Heavy-chain variants of an antibody Fv against a Rhodoluna protein

The starting design is an antibody Fv that sits with its three VH CDRs against a patch of helices and loops on an unannotated protein from Rhodoluna. All structures and outcomes here are computed predictions, and real binding may differ.

Target sequence: MSKPSVLFICVHNAGKSQTAEALMKHLVGDEITVYSAGTGPDEKLAADAVLALAEIGVEVTDQFPKAIDEAILKSVDRVVILGDQAKVESIEGMKAEIETWLIIEPKEMGIQGEQRAAMVRDEILERVEQLAEELLG

Starting design: VH: QITLKESGPTLVKPTQTLTLTCTVSGFSLRYYDVNWIRQPPGKALEWLGVIRVVRGPLYNAAFMSRLTITKDNSKNQVVLTMNNMDPVDTATYYCARPIGGYTKMVFAYWGQGTLVTVSS VL: DIQMTQSPSSLSASVGDRVTITCKASQDISDELAWYQQKPGKAPKLLIYDASTRFTGVPDRFSGSGYGTDFTFTISSLQPEDIATYFCQQYDSTPPTFGQGTKLEIK

Modelled complex:
């Protein structure tokens, strides 16, 4: 009777993958085991991502950037890379195939400030909602 | 500021269908569940059900045969429909939001309540 | 469904008194218990959750304790504005269920 599980990965584990972890926990709590990691983790969370989550009442108080744990990578039901920059090779014994979510890049569209982080948050939310339905359905 | 407000008050006759609308502000139905809870005069509160962000509605088994909860995220509205009303269903009806998004059905935010009277 | 039994059903006390209300669950609910205050004609107000955690803005005179099946709610020094009905609610399992309440009056 194991709970469904997911690992979200980006390069720094400071913005996108942390946002996915926070949103999944907010929506479904402990019904899904949620992890995040980075291929090159930063020292701290991205301030704009944290503020964008706070705008909708989601606090990120117990999350921090961290490297990929091979035991987690092997054991989770879903592995999702956010963006196209993180490179993760499959390892022997992995349960899941690696998926990629291409997330919008508002800076490349000339969008600035708080609107930029909120757009990224909302795209991630849509994908996270769908994944949660798939895992719990 | 988080607010919830029920439509009403409402008078219905026995066997008729009750429809209540909860209008929310200060939070989005994309991110938070909304619950319906009622209180018969002088009695304990009774949880009716919840409309969840993920997996939709969940009902108290005692009411599920005649209860429907829906929502419209763009209108910030949650709608309760309860068929075949009976005088014992006379109560104040509340919509409420939990303190957090998941698993903790601790109701930190309540509407003012709306009286539903069922009589001929 | 988990039954929540409160005692006493009513209580009369003087300003400044310590007031204690108990709540018993029909099965183990760990610490997943909340306490509410309700004044006539008003919606409930959340005071305590997770058995002992005060909700934002709740005065320090309100406290809660307990684990498992037996829970206690305390007003350390009763104030005139504390006239209300107080009730517990479990959220360990669905449906969440409520106690019948304790009506508190000032002598």
């Amino acid at each position: 009777m194991s709970k469904p599980s997911v690992l979200f990965i980006c390069v720094h584990n400071a913005g996108k993958s942390q946002t996915a972890e926070a949103l999944m926990k907010h929506l479904v709590g402990d019904e899904i085991t949620v992890y995040s990691a980075g291929t090159g983790p930063d020292e701290k969370l991205a301030a704009d991502a944290v503020l964008a989550l706070a705008e909708i009442g989601v606090e990120v108080t117990d999350q921090f950037p961290k490297a990929i744990d091979e035991a987690i990578l092997k054991s989770v039901d879903r592995v999702v890379i956010l963006g196209d920059q993180a490179k993760v090779e499959s390892i022997e014994g992995m349960k899941a195939e690696i998926e990629t979510w291409l997330i919008i890049e508002p800076k490349e569209m000339g969008i600035q400030g708080e609107q930029r982080a909120a757009m990224v948050r909302d795209e991630i939310l849509e994908r996270v909602e769908q994944l949660a339905e798939e895992l719990l359905g | 500021q988080i607010t919830l407000k029920e439509s009403g008050p409402t008078l219905v006759k026995p066997t008729q269908t009750l429809t209540l609308t909860c209008t929310v502000s200060g939070f989005s139905l994309r991110y938070y569940d909304v619950n319906w809870i009622r209180q018969p005069p002088g009695k304990a509160l009774e949880w009716l059900g919840v409309i969840r962000v993920v997996r939709g509605p969940l009902y108290n088994a005692a009411f599920m045969s005649r209860l429907t909860i829906t929502k419209d995220n763009s209108k910030n509205q949650v709608v309760l429909t309860m068929n075949n009303m009976d005088p014992v269903d006379t109560a104040t009806y509340y919509c409420a939001r939990p303190i957090g998004g998941y698993t903790k059905m601790v109701f930190a935010y309540w509407g003012q309540g709306t009286l539903v009277t069922v009589s001929s | 469904d988990i039954q929540m039994t409160q005692s006493p059903s009513s209580l009369s006390a003087s300003v400044g008194d310590r007031v204690t209300i108990t709540c018993k669950a029909s099965q183990d609910i760990s610490d997943e218990l909340a306490w509410y205050q309700q004044k006539p004609g008003k919606a409930p107000k959340l005071l305590i959750y997770d058995a002992s955690t005060r909700f934002t803005g709740v005065p320090d005179r309100f406290s809660g304790s307990g684990y498992g099946t037996d829970f206690t709610f305390t007003i350390s020094s009763l104030q005139p504005e504390d006239i209300a009905t107080y009730f517990c609610q479990q959220y360990d399992s669905t449906p969440p269920t409520f106690g019948q309440g304790t009506k508190l009056e000032i002598k």

Numbering is sequential along each chain. Binder residues carry the label VH, since VL makes no notable contact, and unlabelled residues are the target's.

In CDR-H1, VH Arg30 rests on Leu125, while VH Tyr31 and VH Tyr32 gather around His26 and Ile56. In CDR-H2, VH Val53 and VH Val54 lie between the helical segments bearing Leu27 and Glu129, and VH Arg55 pairs with Glu31. From CDR-H3, VH Tyr102 covers Lys25, His26, Val28 and Gly29 and forms a backbone-to-backbone hydrogen bond with His26.

Round 1 makes VH Tyr32→Leu, replacing a residue that lies against His26 and hydrogen bonds to the backbone of Ile56 and Gly57. The variant is a poorer predicted binder. It has no reliable pose, so any explanation is tentative, but leucine offers neither the ring nor the hydroxyl.

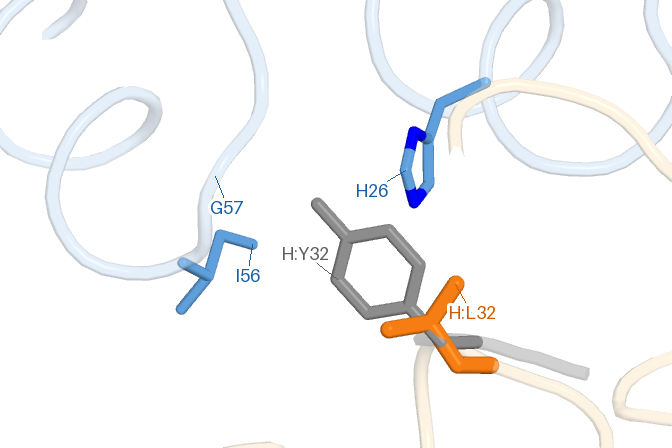
VH Tyr32→Leu, with the old side chain in gray, the new one in orange, and target His26, Ile56 and Gly57 in blue. The close-ups each come from a single predicted structure, whose polar contacts are dashed; only those that persist from model to model count as bonds in the text.

Round 2 tries VH Tyr31→Trp. The tyrosine touches Ile56 and Leu125, hydrogen bonds to Asp122 and makes a backbone hydrogen bond to His26. Tryptophan is inferior by the score, and its placement is uncertain. The indole may be too bulky here.

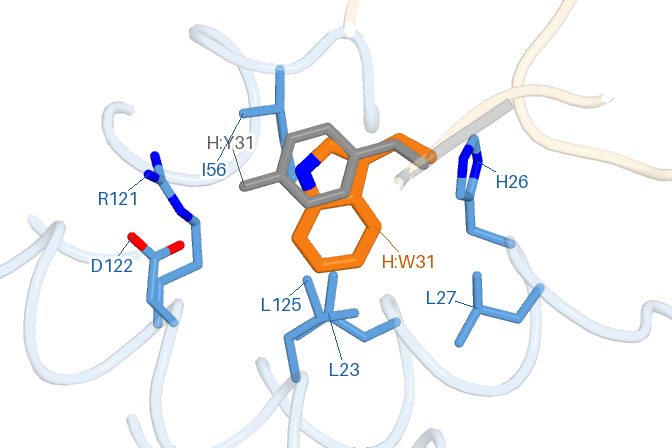
VH Tyr31→Trp laid onto the earlier pose, near target His26, Ile56, Asp122 and Leu125.

In round 3, VH Gly101→Thr adds a side chain where CDR-H3 only grazes His26 and Leu27. This gives a poorer predicted binder, without a dependable pose. Perhaps the loop needs glycine's small size or backbone freedom.

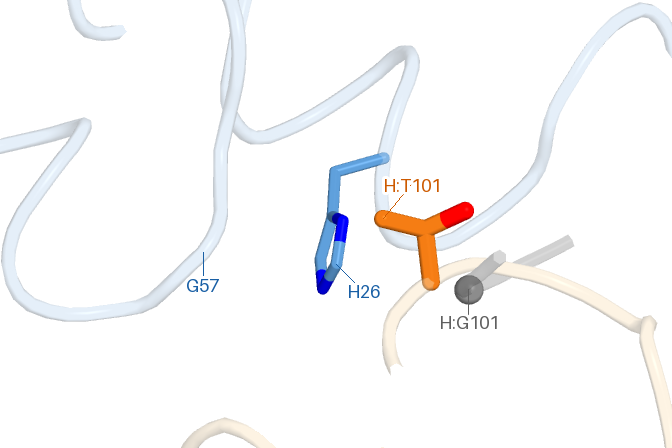
VH Gly101→Thr beside target His26 and Gly57.

Round 4, VH Tyr32→Asn, puts a small amide in place of the ring on His26. The result is inferior by the score and cannot be placed with confidence. Asparagine can donate hydrogen bonds, but is probably too short to reach the backbone of Ile56 and Gly57.

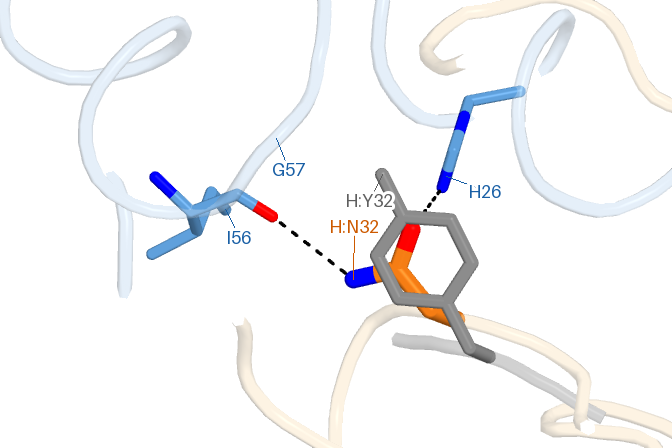
VH Tyr32→Asn with target His26, Ile56 and Gly57.

Round 5 exchanges the same ring and its hydrogen bonds for an acid, VH Tyr32→Asp. It is a poorer predicted binder, so the starting design remains the incumbent. The pose is again uncertain, though a short carboxylate seems ill suited to covering His26 or approaching backbone carbonyls.

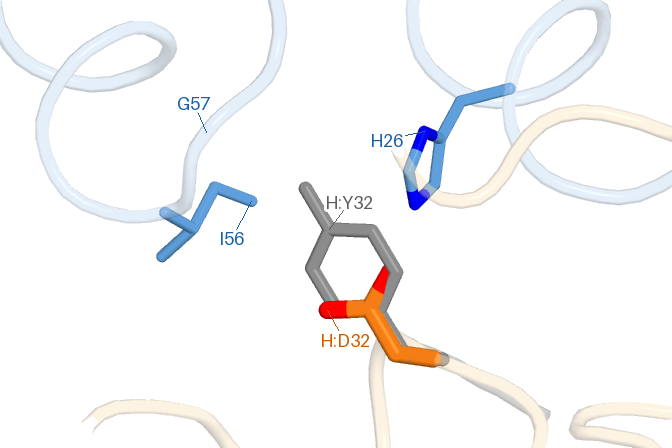
VH Tyr32→Asp laid onto the earlier pose, with target His26, Ile56 and Gly57.

Round 6 makes VH Tyr31→Ile, removing the ring against Ile56 and Leu125 and the hydroxyl that reaches Asp122. This is a better predicted binder and becomes the incumbent. Isoleucine keeps both hydrophobic contacts and the backbone hydrogen bond, gives up Asp122, and now leans on His26, where VH Tyr102 stops packing. A compact branched side chain apparently fits well enough to do without the polar contact.

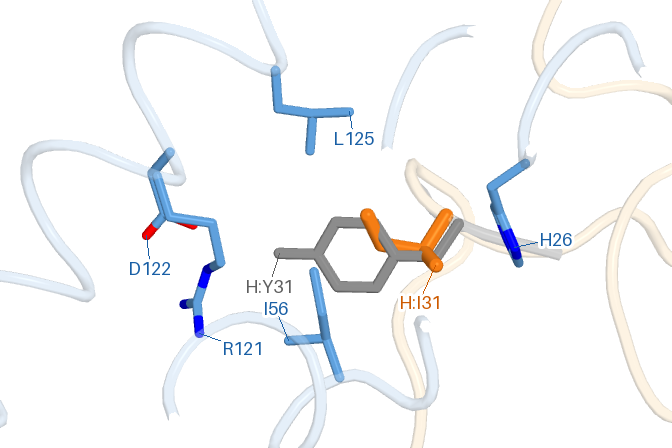
VH Tyr31→Ile among target His26, Ile56, Asp122 and Leu125.

Round 7 tries VH Tyr32→Trp. In the incumbent, this tyrosine touches His26 and hydrogen bonds only to the Gly57 backbone. Tryptophan is superior by the score and is carried forward. It lies against both His26 and Gly57 and bonds to the Ile56 backbone, suggesting that the site rewards a broader ring that still carries a donor.

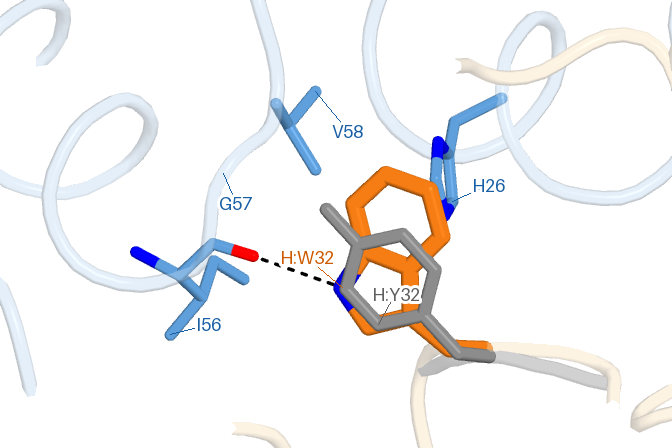
VH Tyr32→Trp with target His26, Ile56, Gly57 and Val58.

Round 8, VH Ile31→Leu, swaps in an isomer against His26, Ile56 and Leu125. The variant is a far poorer predicted binder. Leucine retains all these contacts and the backbone hydrogen bond, and even adds Val58, so the contacts do not explain the drop.

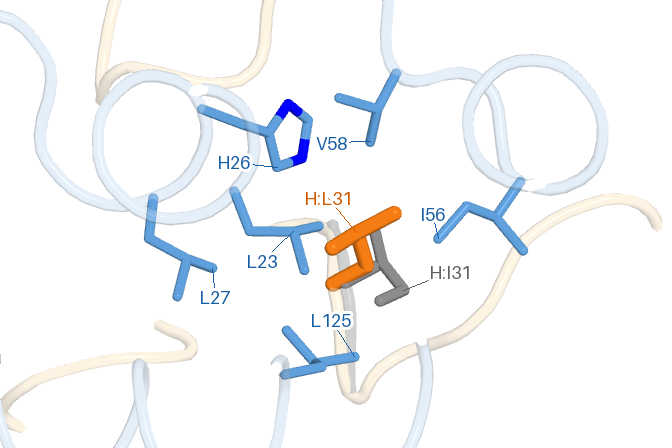
VH Ile31→Leu among target His26, Ile56, Val58 and Leu125.

Round 9 moves to CDR-H2 with VH Val54→His, where valine nestles among Leu27, Val28, Ala132 and Glu133. Histidine is far inferior by the score and yields no trustworthy pose. A larger, polar ring probably fits badly in this mostly hydrophobic space between helices.

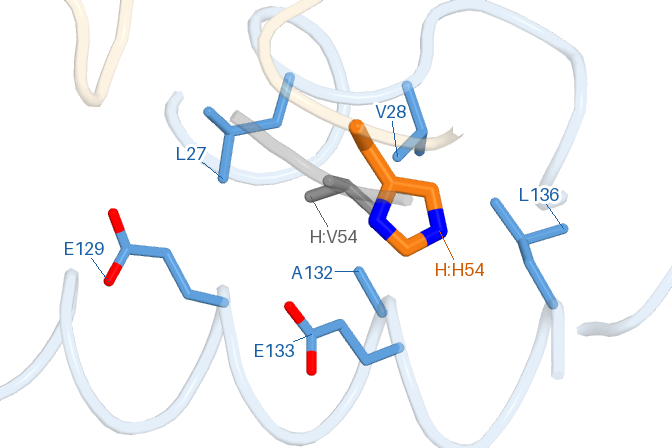
VH Val54→His with target Leu27, Val28, Ala132 and Glu133.

In round 10, VH Tyr102→Gly strips the side chain from a residue whose only remaining contact is its backbone hydrogen bond with His26. The result is a better predicted binder and takes over as incumbent. The bond survives, as it needs no side chain. The ring may have become a burden once it no longer lay against the target.

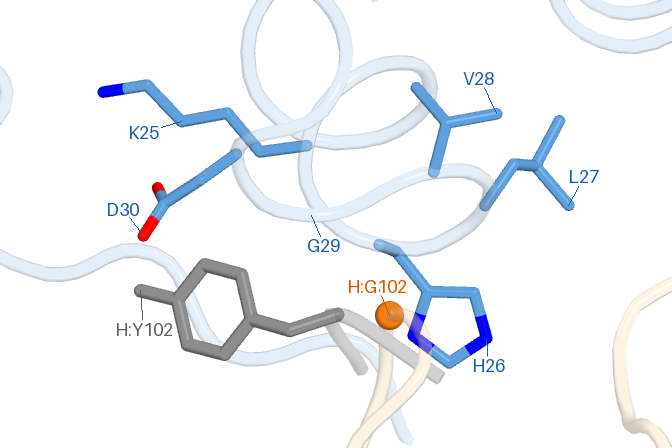
VH Tyr102→Gly along target Lys25 to Asp30.

Round 11 makes VH Arg55→Tyr. Arginine forms a salt bridge with Glu31, makes a backbone hydrogen bond to Glu133 and rests on Leu136. Tyrosine gives a much poorer predicted binder, with no settled pose. Loss of the charge pair is the likeliest cause.

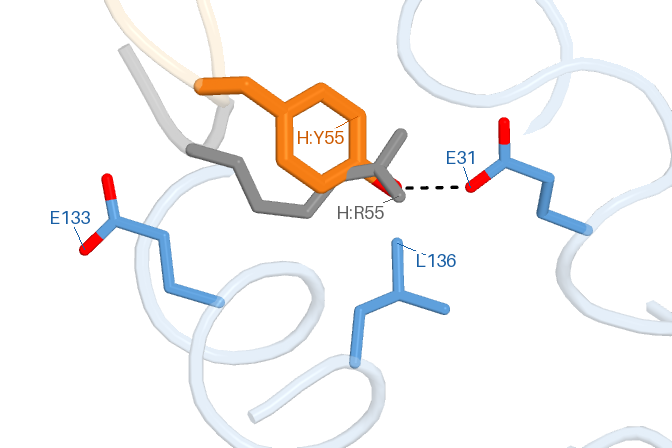
VH Arg55→Tyr with target Glu31, Glu133 and Leu136.

Round 12, VH Ile31→Tyr, restores the original residue where isoleucine now touches Ile56 and Leu125. The two are about level by the score, and isoleucine stays. Tyrosine keeps those contacts and the backbone bond to His26 and adds hydrogen bonds to Arg121 and Asp122, while VH Val54 picks up Glu129. Isoleucine's earlier advantage seems to depend on its surroundings, since VH positions 32 and 102 have both changed.

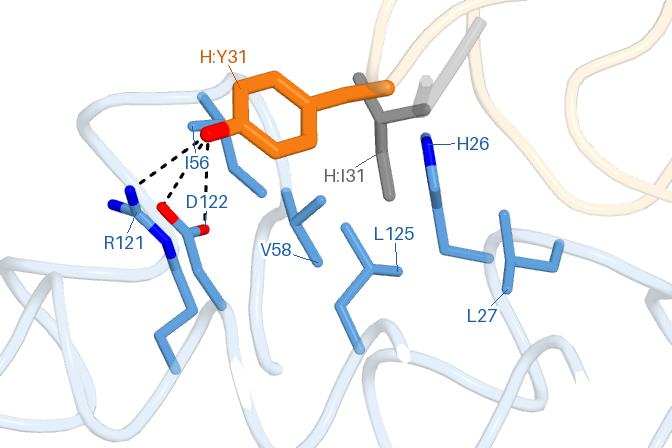
VH Ile31→Tyr near target His26, Ile56, Arg121, Asp122 and Leu125.

Round 13 is another reversion, VH Trp32→Tyr, removing the indole that spans His26 and Gly57. It is inferior by the score. Tyrosine still touches His26, but loses the packing against Gly57 and shifts the hydrogen bond from the Ile56 backbone to that of Gly57. This mirrors round 7 and supports a preference for the broader ring.

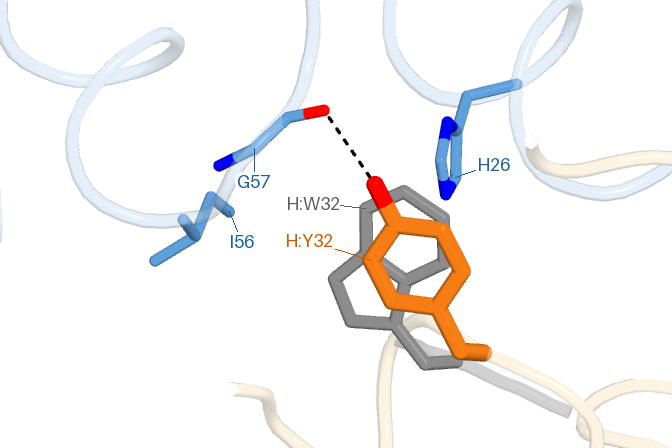
VH Trp32→Tyr with target His26, Ile56 and Gly57.

Round 14 tries VH Gly102→Asn at the residue held to His26 through its backbone alone. Asparagine makes a better predicted binder and is kept. It preserves that bond and also packs against His26, while VH Thr103 gains contact with Val28. The added packing plausibly outweighs the loss of a salt bridge that VH Arg30 makes with Glu129 in the glycine variant.

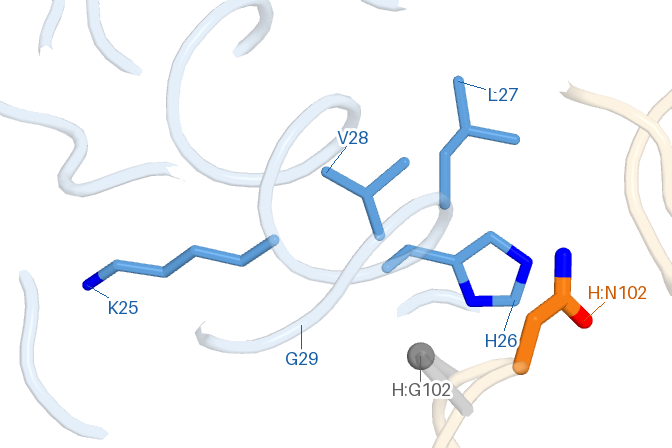
VH Gly102→Asn along target Lys25 to Gly29.

In round 15, VH Val54→Arg replaces the small side chain among Leu27, Val28, Ala132 and Glu133. By the score it is far inferior, and no reliable pose emerges. Despite the nearby glutamates, arginine is probably too large and polar for this spot, much like histidine.

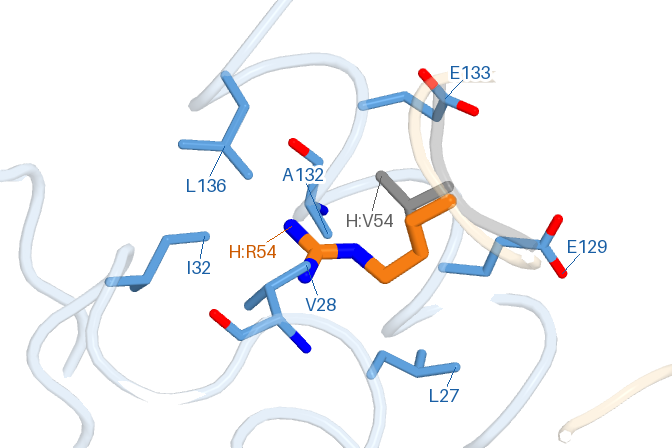
VH Val54→Arg laid onto the earlier pose, near target Leu27, Val28, Glu129, Ala132 and Glu133.

Round 16 makes VH Thr103→Trp, enlarging a residue that touches Val28. The variant is a poorer predicted binder, so threonine remains. Tryptophan keeps Val28, adds Gly29 and hydrogen bonds to the Lys25 backbone, gains that leave the decline unexplained.

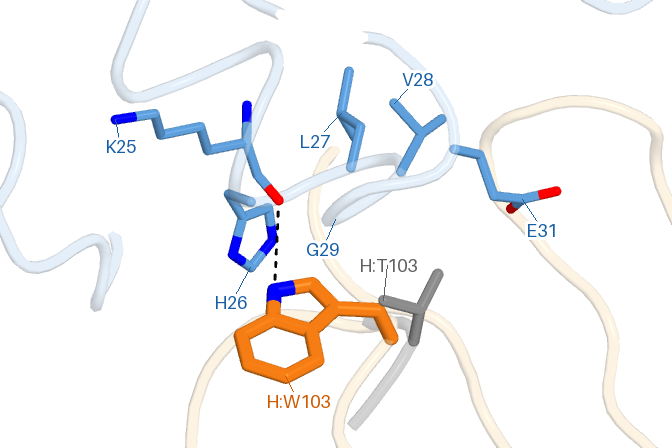
VH Thr103→Trp with target Lys25, Val28 and Gly29.

The best design overall is the incumbent from round 14, carrying the mutations VH Tyr31→Ile/Tyr32→Trp/Tyr102→Asn. It is a far better predicted binder than the start, and its interface is modelled with confidence.

Final design: VH: QITLKESGPTLVKPTQTLTLTCTVSGFSLRIWDVNWIRQPPGKALEWLGVIRVVRGPLYNAAFMSRLTITKDNSKNQVVLTMNNMDPVDTATYYCARPIGGNTKMVFAYWGQGTLVTVSS VL: DIQMTQSPSSLSASVGDRVTITCKASQDISDELAWYQQKPGKAPKLLIYDASTRFTGVPDRFSGSGYGTDFTFTISSLQPEDIATYFCQQYDSTPPTFGQGTKLEIK

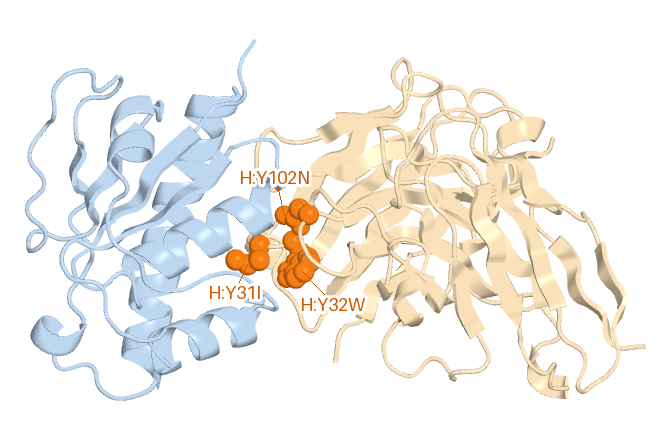
The final complex, with the target in pale blue, the binder in pale orange and the side chains that differ from the start as orange spheres.

Against this target, the predictions favor a binder that surrounds His26 using VH positions 31, 32 and 102. VH position 32 does best with a broad aromatic that can hydrogen bond to the backbone around Ile56: tryptophan leads tyrosine, and leucine, asparagine and aspartate trail both. VH position 31 suits isoleucine against Ile56 and Leu125, with tyrosine comparable in one setting, while tryptophan and leucine are disfavored. VH position 102 bonds through its backbone and does best with a modest side chain, asparagine. Its neighbours are better left as VH Gly101 and VH Thr103 than enlarged.

In CDR-H2, the predictions favor a small hydrophobic residue, VH Val54, between the helices and a positive one, VH Arg55, facing Glu31. Large polar side chains at the first and tyrosine at the second carry a heavy predicted cost. Throughout the site, extra contacts alone are no assurance of a better predicted binder.